Nanobody substitutions against a Pseudonocardiaceae DUF6314 protein

A tyrosine on one strand of the target, a DUF6314 domain-containing protein from Pseudonocardiaceae, lies cradled by CDR1, CDR2 and the framework of the starting nanobody. Every structure and binding effect described here is a computational prediction and has not been measured.

Target sequence: MQYWPVPDLAAYFGGAWRLDREIRTADGDPAGEVTGTATFTEAGGVLVYHEEGELRLGGYTGPVTRTLHYRPAGPGRAAVHFDHGGFFHDLDLRTGHWTADHPCRADFYRGEYCVTGAARWRQEWAVRGPAKDHVIVSRFTR

Starting nanobody: QVQLQESGGGLVQAGGSLRLSCAASGSISSNDLLGWYRQAPGKQREFVAISSEEVPKFAGSVKGRFTISRDNAKNTVYLQMNSLEPEDTAVYYCNVYTFLGLYWGQGTQVTVSA

Modelled complex:
């Protein structure tokens, strides 16, 4: 796999992206999907990530949104926070690939960022814990 | 780290009513989609009702007969099922979609006899 280095997060991510998200069970079976748009907007020295999409799950269809704050921490690096301010994970995309961890009580979330072209990247989040195992893959293109 | 616990299932005659409860523990926000799905024997799990901040949504087969409400102080969602039919027989699952994941309860059996 050839990764696309991202030494400047704002230059790479800024603007709008098409979002295609897949939710799978631990067995790998499809469980749901989200399609929509994600944007990165600079505001006060922070990259504000916002997505608006449509969730399809077991016959349900309806809107979902998500906001994250990418706080710059040097070339290709950021601290990613939830909208309410809590720390989510660190990020370093100087090589175009990153693995992040977010422990949350008994659950353990492992994320992976893969930048694969000038206008193509994805992230995958896997959760492991006493009650839940699932994988969410989000693909971004433009 | 979300745990969901359903209660209120049981056996009821056609035309009757039941009220299901789902208590959520852990980190759930008012923006998370909390609701109900069901699975009859030999069928795929299907959407029943979703509580959202705007207008609740229902599957066509239950519209007008079921209502959903949410008690944010107790982190609990309720499914009021009226005018029950034998076709409503299924295991009912509570579900939440959050930023970090998709979570299911263990399910509660609802059986509607003719």
């Amino acid at each position: 796999m050839q990764y696309w280095p991202v030494p400047d997060l704002a230059a790479y991510f800024g603007g709008a992206w098409r979002l295609d998200r897949e939710i799978r069970t631990a067995d790998g079976d499809p469980a749901g999907e989200v399609t929509g748009t994600a944007t990165f907007t600079e505001a006060g020295g922070v990259l504000v990530y916002h997505e608006e999409g449509e969730l399809r799950l077991g016959g349900y269809t309806g809107p979902v949104t998500r906001t994250l704050h990418y706080r710059p921490a040097g070339p290709g690096r950021a601290a990613v926070h939830f909208d309410h301010g809590g720390f989510f994970h660190d990020l370093d995309l100087r090589t175009g690939h990153w693995t992040a961890d977010h422990p949350c009580r008994a659950d353990f979330y492992r994320g992976e960022y893969c930048v694969t072209g000038a206008a193509r990247w994805r992230q995958e989040w896997a959760v492991r814990g006493p009650a839940k195992d699932h994988v969410i893959v989000s693909r971004f293109t433009r | 780290q979300v745990q969901l616990q359903e209660s209120g299932g049981g056996l009821v005659q056609a035309g009757g009513s039941l009220r299901l409860s789902c208590a959520a523990s852990g980190s759930i926000s008012s923006n998370d989609l909390l609701g109900w799905y069901r699975q009859a024997p030999g069928k795929q799990r299907e959407f029943v009702a979703i509580s959202s901040e705007e207008v609740p949504k229902f599957a066509g087969s239950v519209k007008g007969r079921f209502t959903i409400s949410r008690d944010n102080a107790k982190n609990t969602v309720y499914l009021q099922m009226n005018s029950l039919e034998p076709e409503d027989t299924a295991v009912y699952y509570c579900n939440v979609y959050t930023f970090l994941g998709l979570y299911w309860g263990q399910g509660t059996q609802v059986t509607v006899s003719a």

Numbering is sequential along each chain and follows no antibody scheme. The tyrosine is target Y60, which meets binder L33, F47, I50 and K57. In the binder's CDR3, Y97 and L102 cover an aliphatic patch around target I23, while F99 and L100 reach an aromatic patch around target F88. Each step is compared with the current lead, initially this starting design.

Step 1 makes L100I in CDR3, and predicted binding is improved. Like leucine, isoleucine rests against target F88 and Y109 and forms a backbone hydrogen bond to H134, but it also reaches W125. Elsewhere, binder N31 gains a hydrogen bond to target T65, binder D32 a salt bridge with target R66, and binder Y103 packing against target Y109. The beta-branched side chain may fit the aromatic patch more closely. This variant becomes the current lead.

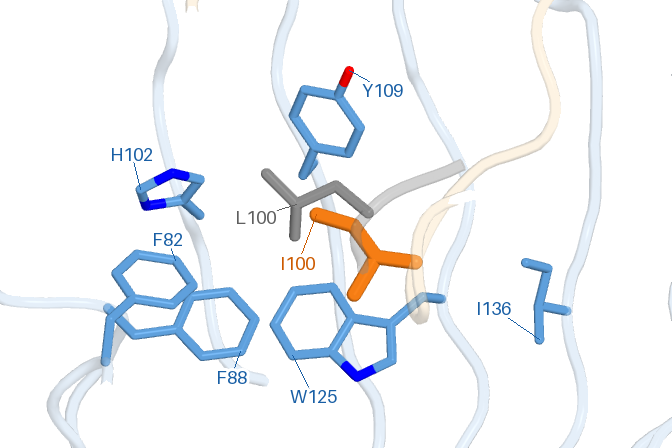
L100I, with the old side chain in gray, the new one in orange, and target residues including F88, Y109 and W125 in blue. Only one of the repeated predictions is pictured each time, with dashes for its possible hydrogen bonds; the text follows the consensus of the predictions, so the two can differ.

Step 2, F99P in CDR3, is predicted to impair binding. Phenylalanine lies against target R66, L68 and F88, whereas proline keeps only R66, and the salt bridge from binder D32 disappears. The smaller ring probably leaves hydrophobic surface uncovered. The current lead keeps F99.

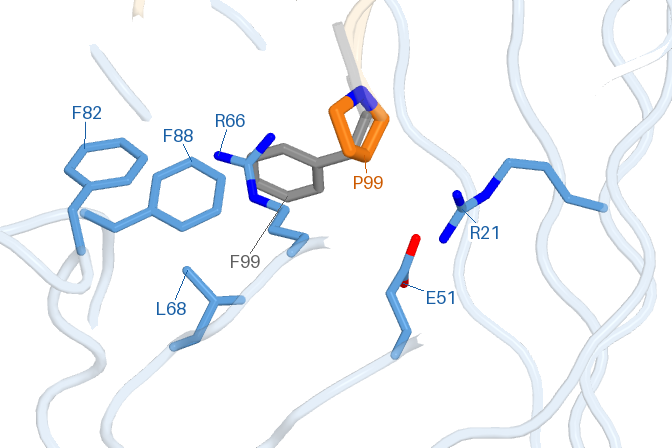
F99P beside target R66, L68, F82 and F88.

Step 3 combines D32T in CDR1 with L102K in CDR3, and the pair is predicted to be severely damaging. In the current lead, D32 pairs with target R66 and L102 sits against target I23 and L57. The variant cannot be placed reliably, so its contacts are unknown. Removing a salt bridge and bringing a charge to an aliphatic patch could both contribute, and neither substitution is kept.

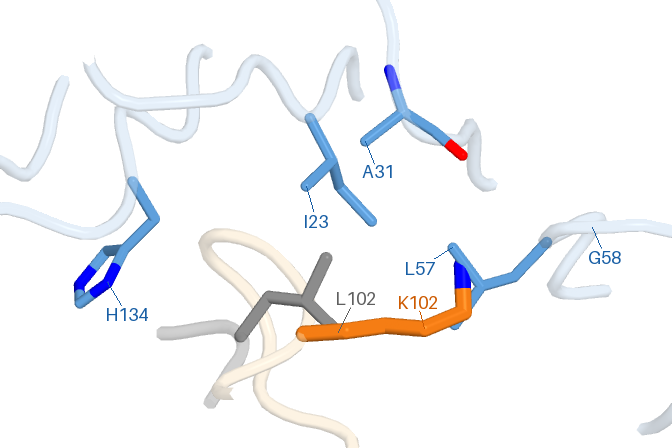
L102K overlaid on the earlier design's pose, near target I23, L57 and H134.

With Y97Q in CDR3, step 4 sharply reduces predicted binding. The tyrosine hydrogen-bonds to target R21 and lies across I23, L55 and V64, while the glutamine variant has no dependable binding geometry. Glutamine can form hydrogen bonds but presumably cannot replace the broad ring on this nonpolar surface. Y97 stays.

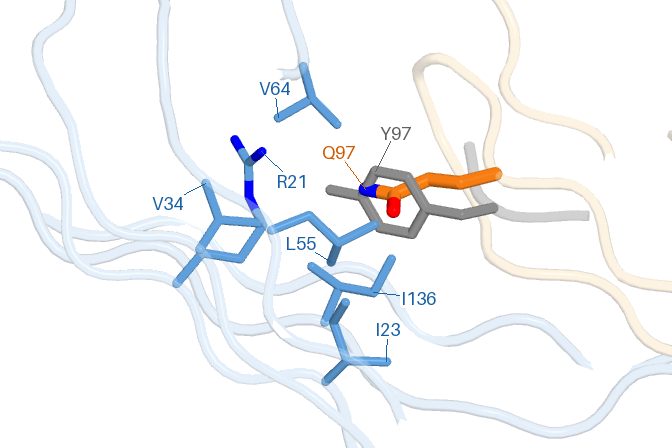
Y97Q among target R21, I23, L55 and V64.

Step 5 introduces N95Y and F99Y, both in CDR3, and the variant is predicted to bind much more weakly. Either residue at binder position 95 only grazes target L57. Binder Y99 keeps target R66 and L68, exchanges F88 for F82, and adds a backbone hydrogen bond to R66. Binder Y97 also reaches that arginine, while binder N31 loses its bond to target T65. These modest shifts do not explain so large a loss or show which substitution causes it. Both are discarded.

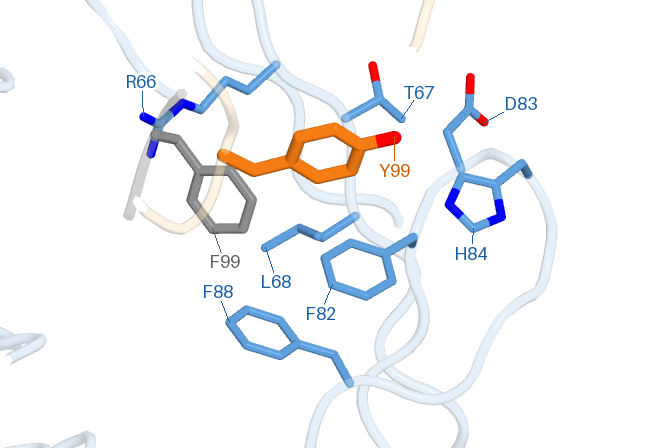
F99Y with target R66, L68, F82 and F88.

I50Q in CDR2, tried in step 6, is expected to hurt binding considerably. Glutamine still touches target Y60, as isoleucine does, but binder L33 loses contact with that ring and binder N31 loses its bond to target T65. A polar amide may disturb the hydrophobic cradle around the tyrosine. The current lead retains I50.

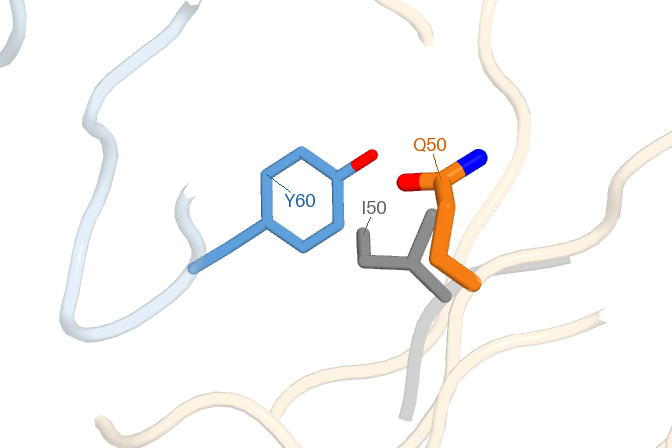
I50Q next to target Y60.

Step 7 pairs K57R in CDR2 with I100T in CDR3, and predicted binding is essentially unchanged. Arginine stays against target Y60 and adds P63, but lacks the lysine's hydrogen bond to the T61 backbone. Threonine preserves the isoleucine's contacts, including target W125, consistent with a role for beta branching. Binder Y97 gains packing on target R66, and binder T98 and F99 gain backbone hydrogen bonds to it. Meanwhile binder N31, D32 and L33 lose their respective contacts with target T65, R66 and Y60. Gains and losses may cancel, and the pair is not carried forward.

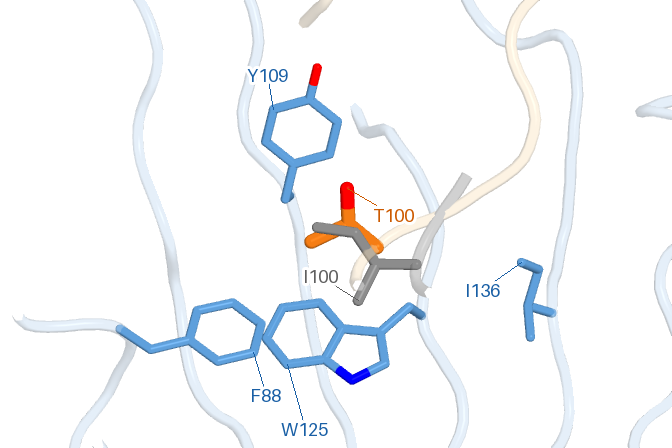
I100T facing target F88, Y109, W125 and I136.

In step 8, L102T alone is predicted to impair binding severely. The CDR3 leucine covers target I23 and L57, and with threonine no reliable complex emerges. A shorter, more polar side chain probably cannot fill the same space. Position 102 is thus sensitive even with binder D32 intact, and leucine is retained.

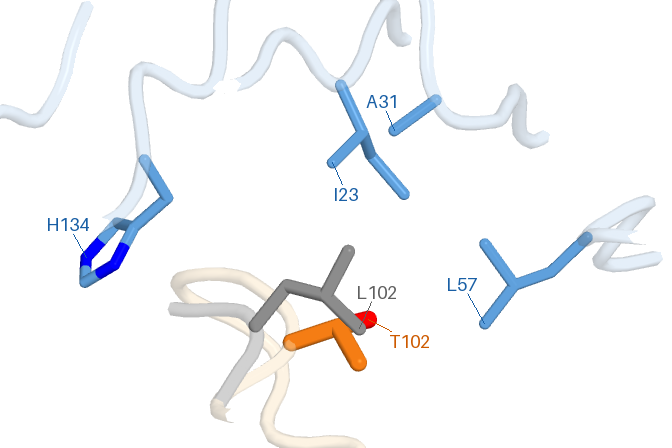
L102T superimposed on the earlier design's pose, with target I23, A31, L57 and H134.

Step 9 places N31D in CDR1 and is predicted to be advantageous. Aspartate keeps the asparagine's hydrogen bond to target T65, settles against T65 and R66, and adds a hydrogen bond to the T67 backbone. These contacts, perhaps helped by the arginine's positive charge, appear to outweigh repulsion from nearby target D83. The current lead now carries N31D and L100I.

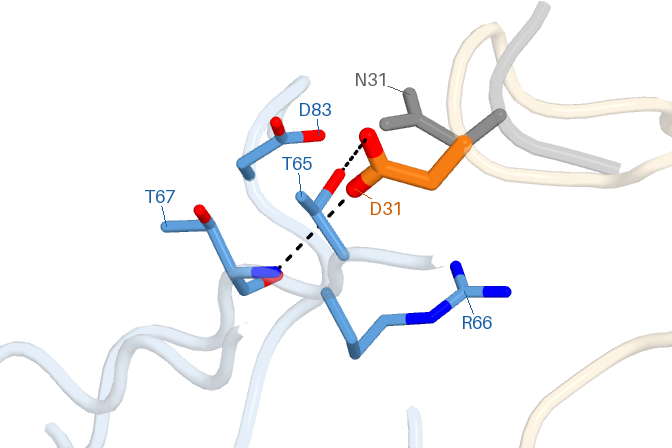
N31D alongside target T65, R66, T67 and D83.

After D32Q in step 10, predicted binding is reduced. The CDR1 aspartate forms a salt bridge with target R66, whereas glutamine finds no lasting partner. Binder D31 takes over the bridge but gives up its hydrogen bond to target T65 and its packing on T65 and R66. One carboxylate apparently cannot do the work of both, so D32 stays.

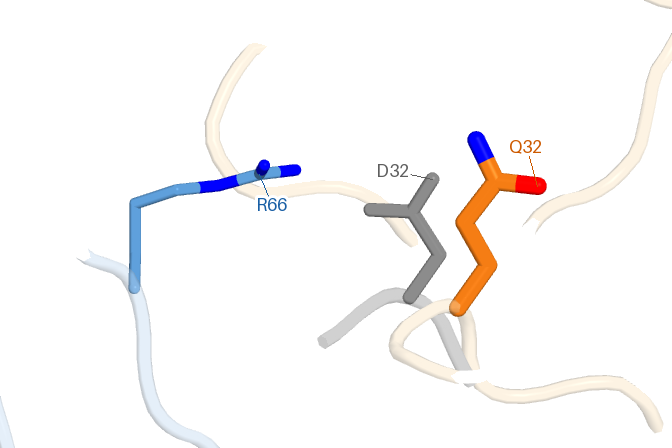
D32Q near target R66.

Step 11 applies F99P to the current lead, now containing D31, and is expected to hurt binding. Proline touches target E51 and R66 but gives up the phenylalanine's contacts with L68 and F88, and binder D31 no longer lies against target R66. As in step 2, lost hydrophobic coverage is a plausible cause. The variant is set aside.

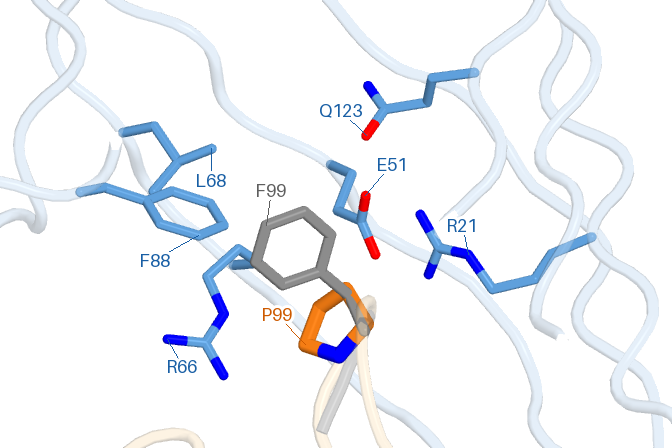
F99P with target E51, R66, L68 and F88.

Step 12 repeats L102T on the current lead, and predicted binding again falls steeply. The leucine's contacts with target I23 and L57 give way to a complex too uncertain to interpret. The CDR1 contacts added by N31D evidently do not compensate, and L102 remains.

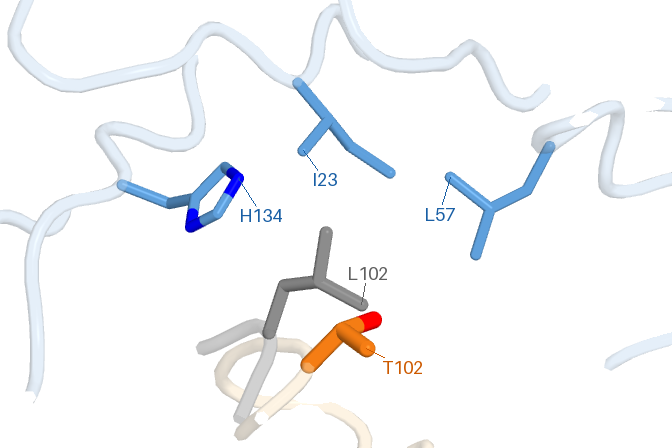
L102T placed on the earlier design's pose, beside target I23, L57 and H134.

Step 13 joins S29L in CDR1 with F99P in CDR3, and the variant is predicted to bind more tightly. Serine only brushes target R66, whereas leucine reaches target F82. Proline again keeps target R66 while losing L68 and F88. Binder D31 trades its hydrogen bond to target T65 for a salt bridge with R66, and binder Q1 loses contact with target Y109. Because F99P alone is unfavorable on the same lead in step 11, the gain points to S29L, which may restore hydrophobic coverage from another loop. L29 is not tested with F99, so whether proline helps in this setting is unknown. Both substitutions enter the current lead.

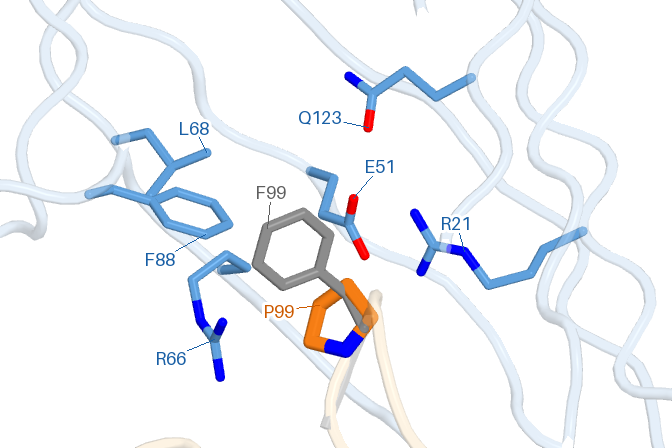
F99P amid target R21, E51, R66, L68 and F88.

Y97I, in step 14, is predicted to be highly damaging. The CDR3 tyrosine now spans target I23, V34, L55 and V64 while hydrogen-bonding to R21, and the isoleucine variant has no trustworthy placement. Hydrophobicity alone seems insufficient without the tyrosine's reach, flat ring or hydroxyl. The current lead stands.

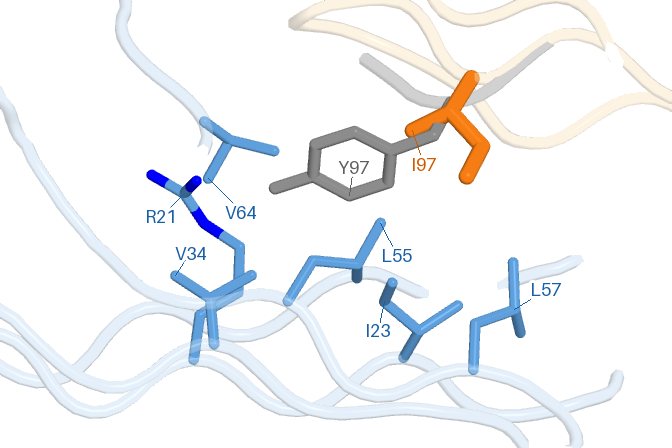
Y97I surrounded by target R21, I23, V34, L55 and V64.

Step 15 tests Y97R, and predicted binding is greatly reduced. Again the model cannot establish what replaces the tyrosine's contacts. Arginine is long enough, but would bring positive charge onto an aliphatic patch beside target R21. Together with the glutamine and isoleucine results, this suggests a preference for an aromatic ring with a polar tip. Y97 is kept.

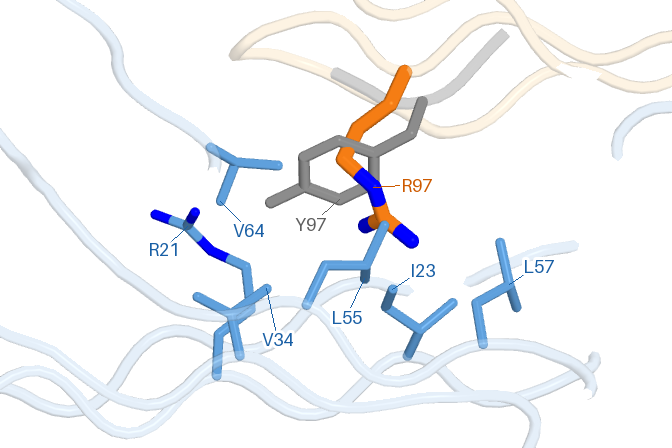
Y97R overlaid on the earlier design's pose, with target R21, I23, L55 and V64.

Step 16 makes L33M in CDR1, and the variant is predicted to bind more weakly. Methionine keeps the leucine's contact with target Y60 and adds V64, while binder L102 gains a backbone hydrogen bond to target H134. The contacts do not account for the loss, although ordering a more flexible side chain may carry a cost. The substitution is not adopted.

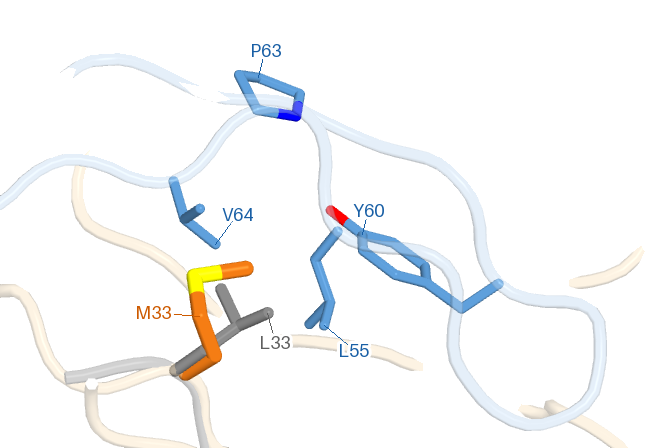
L33M near target L55, Y60, P63 and V64.

The best design overall comes from step 13. It carries S29L, N31D, F99P and L100I and is predicted to bind much more tightly than the start, with a confidently modelled interface.

Final nanobody: QVQLQESGGGLVQAGGSLRLSCAASGSILSDDLLGWYRQAPGKQREFVAISSEEVPKFAGSVKGRFTISRDNAKNTVYLQMNSLEPEDTAVYYCNVYTPIGLYWGQGTQVTVSA

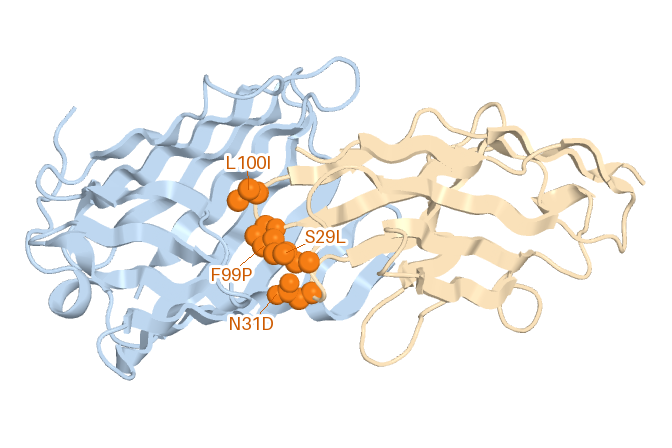
The whole final complex, with the target in pale blue, the binder in pale orange, and side chains that differ from the start as orange spheres.

Against this target, the predictions favor well-fitted hydrophobic side chains supported by acidic CDR1 residues. The aliphatic patch around target I23 is best served by tyrosine at binder position 97, which also bonds to target R21, and leucine at 102. Isoleucine at binder position 100 suits target F88, Y109 and W125, with threonine tolerated alongside K57R. Binder L33 and I50 cradle target Y60, aspartates at binder positions 31 and 32 pair with target R66, and binder L29 covers target F82. The predictions disfavor replacing the binder's Y97 ring, placing polar side chains at 50 or 102, removing the charge at 32, using methionine at 33, and combining tyrosines at 95 and 99. Proline at 99 appears in a favored design only together with L29.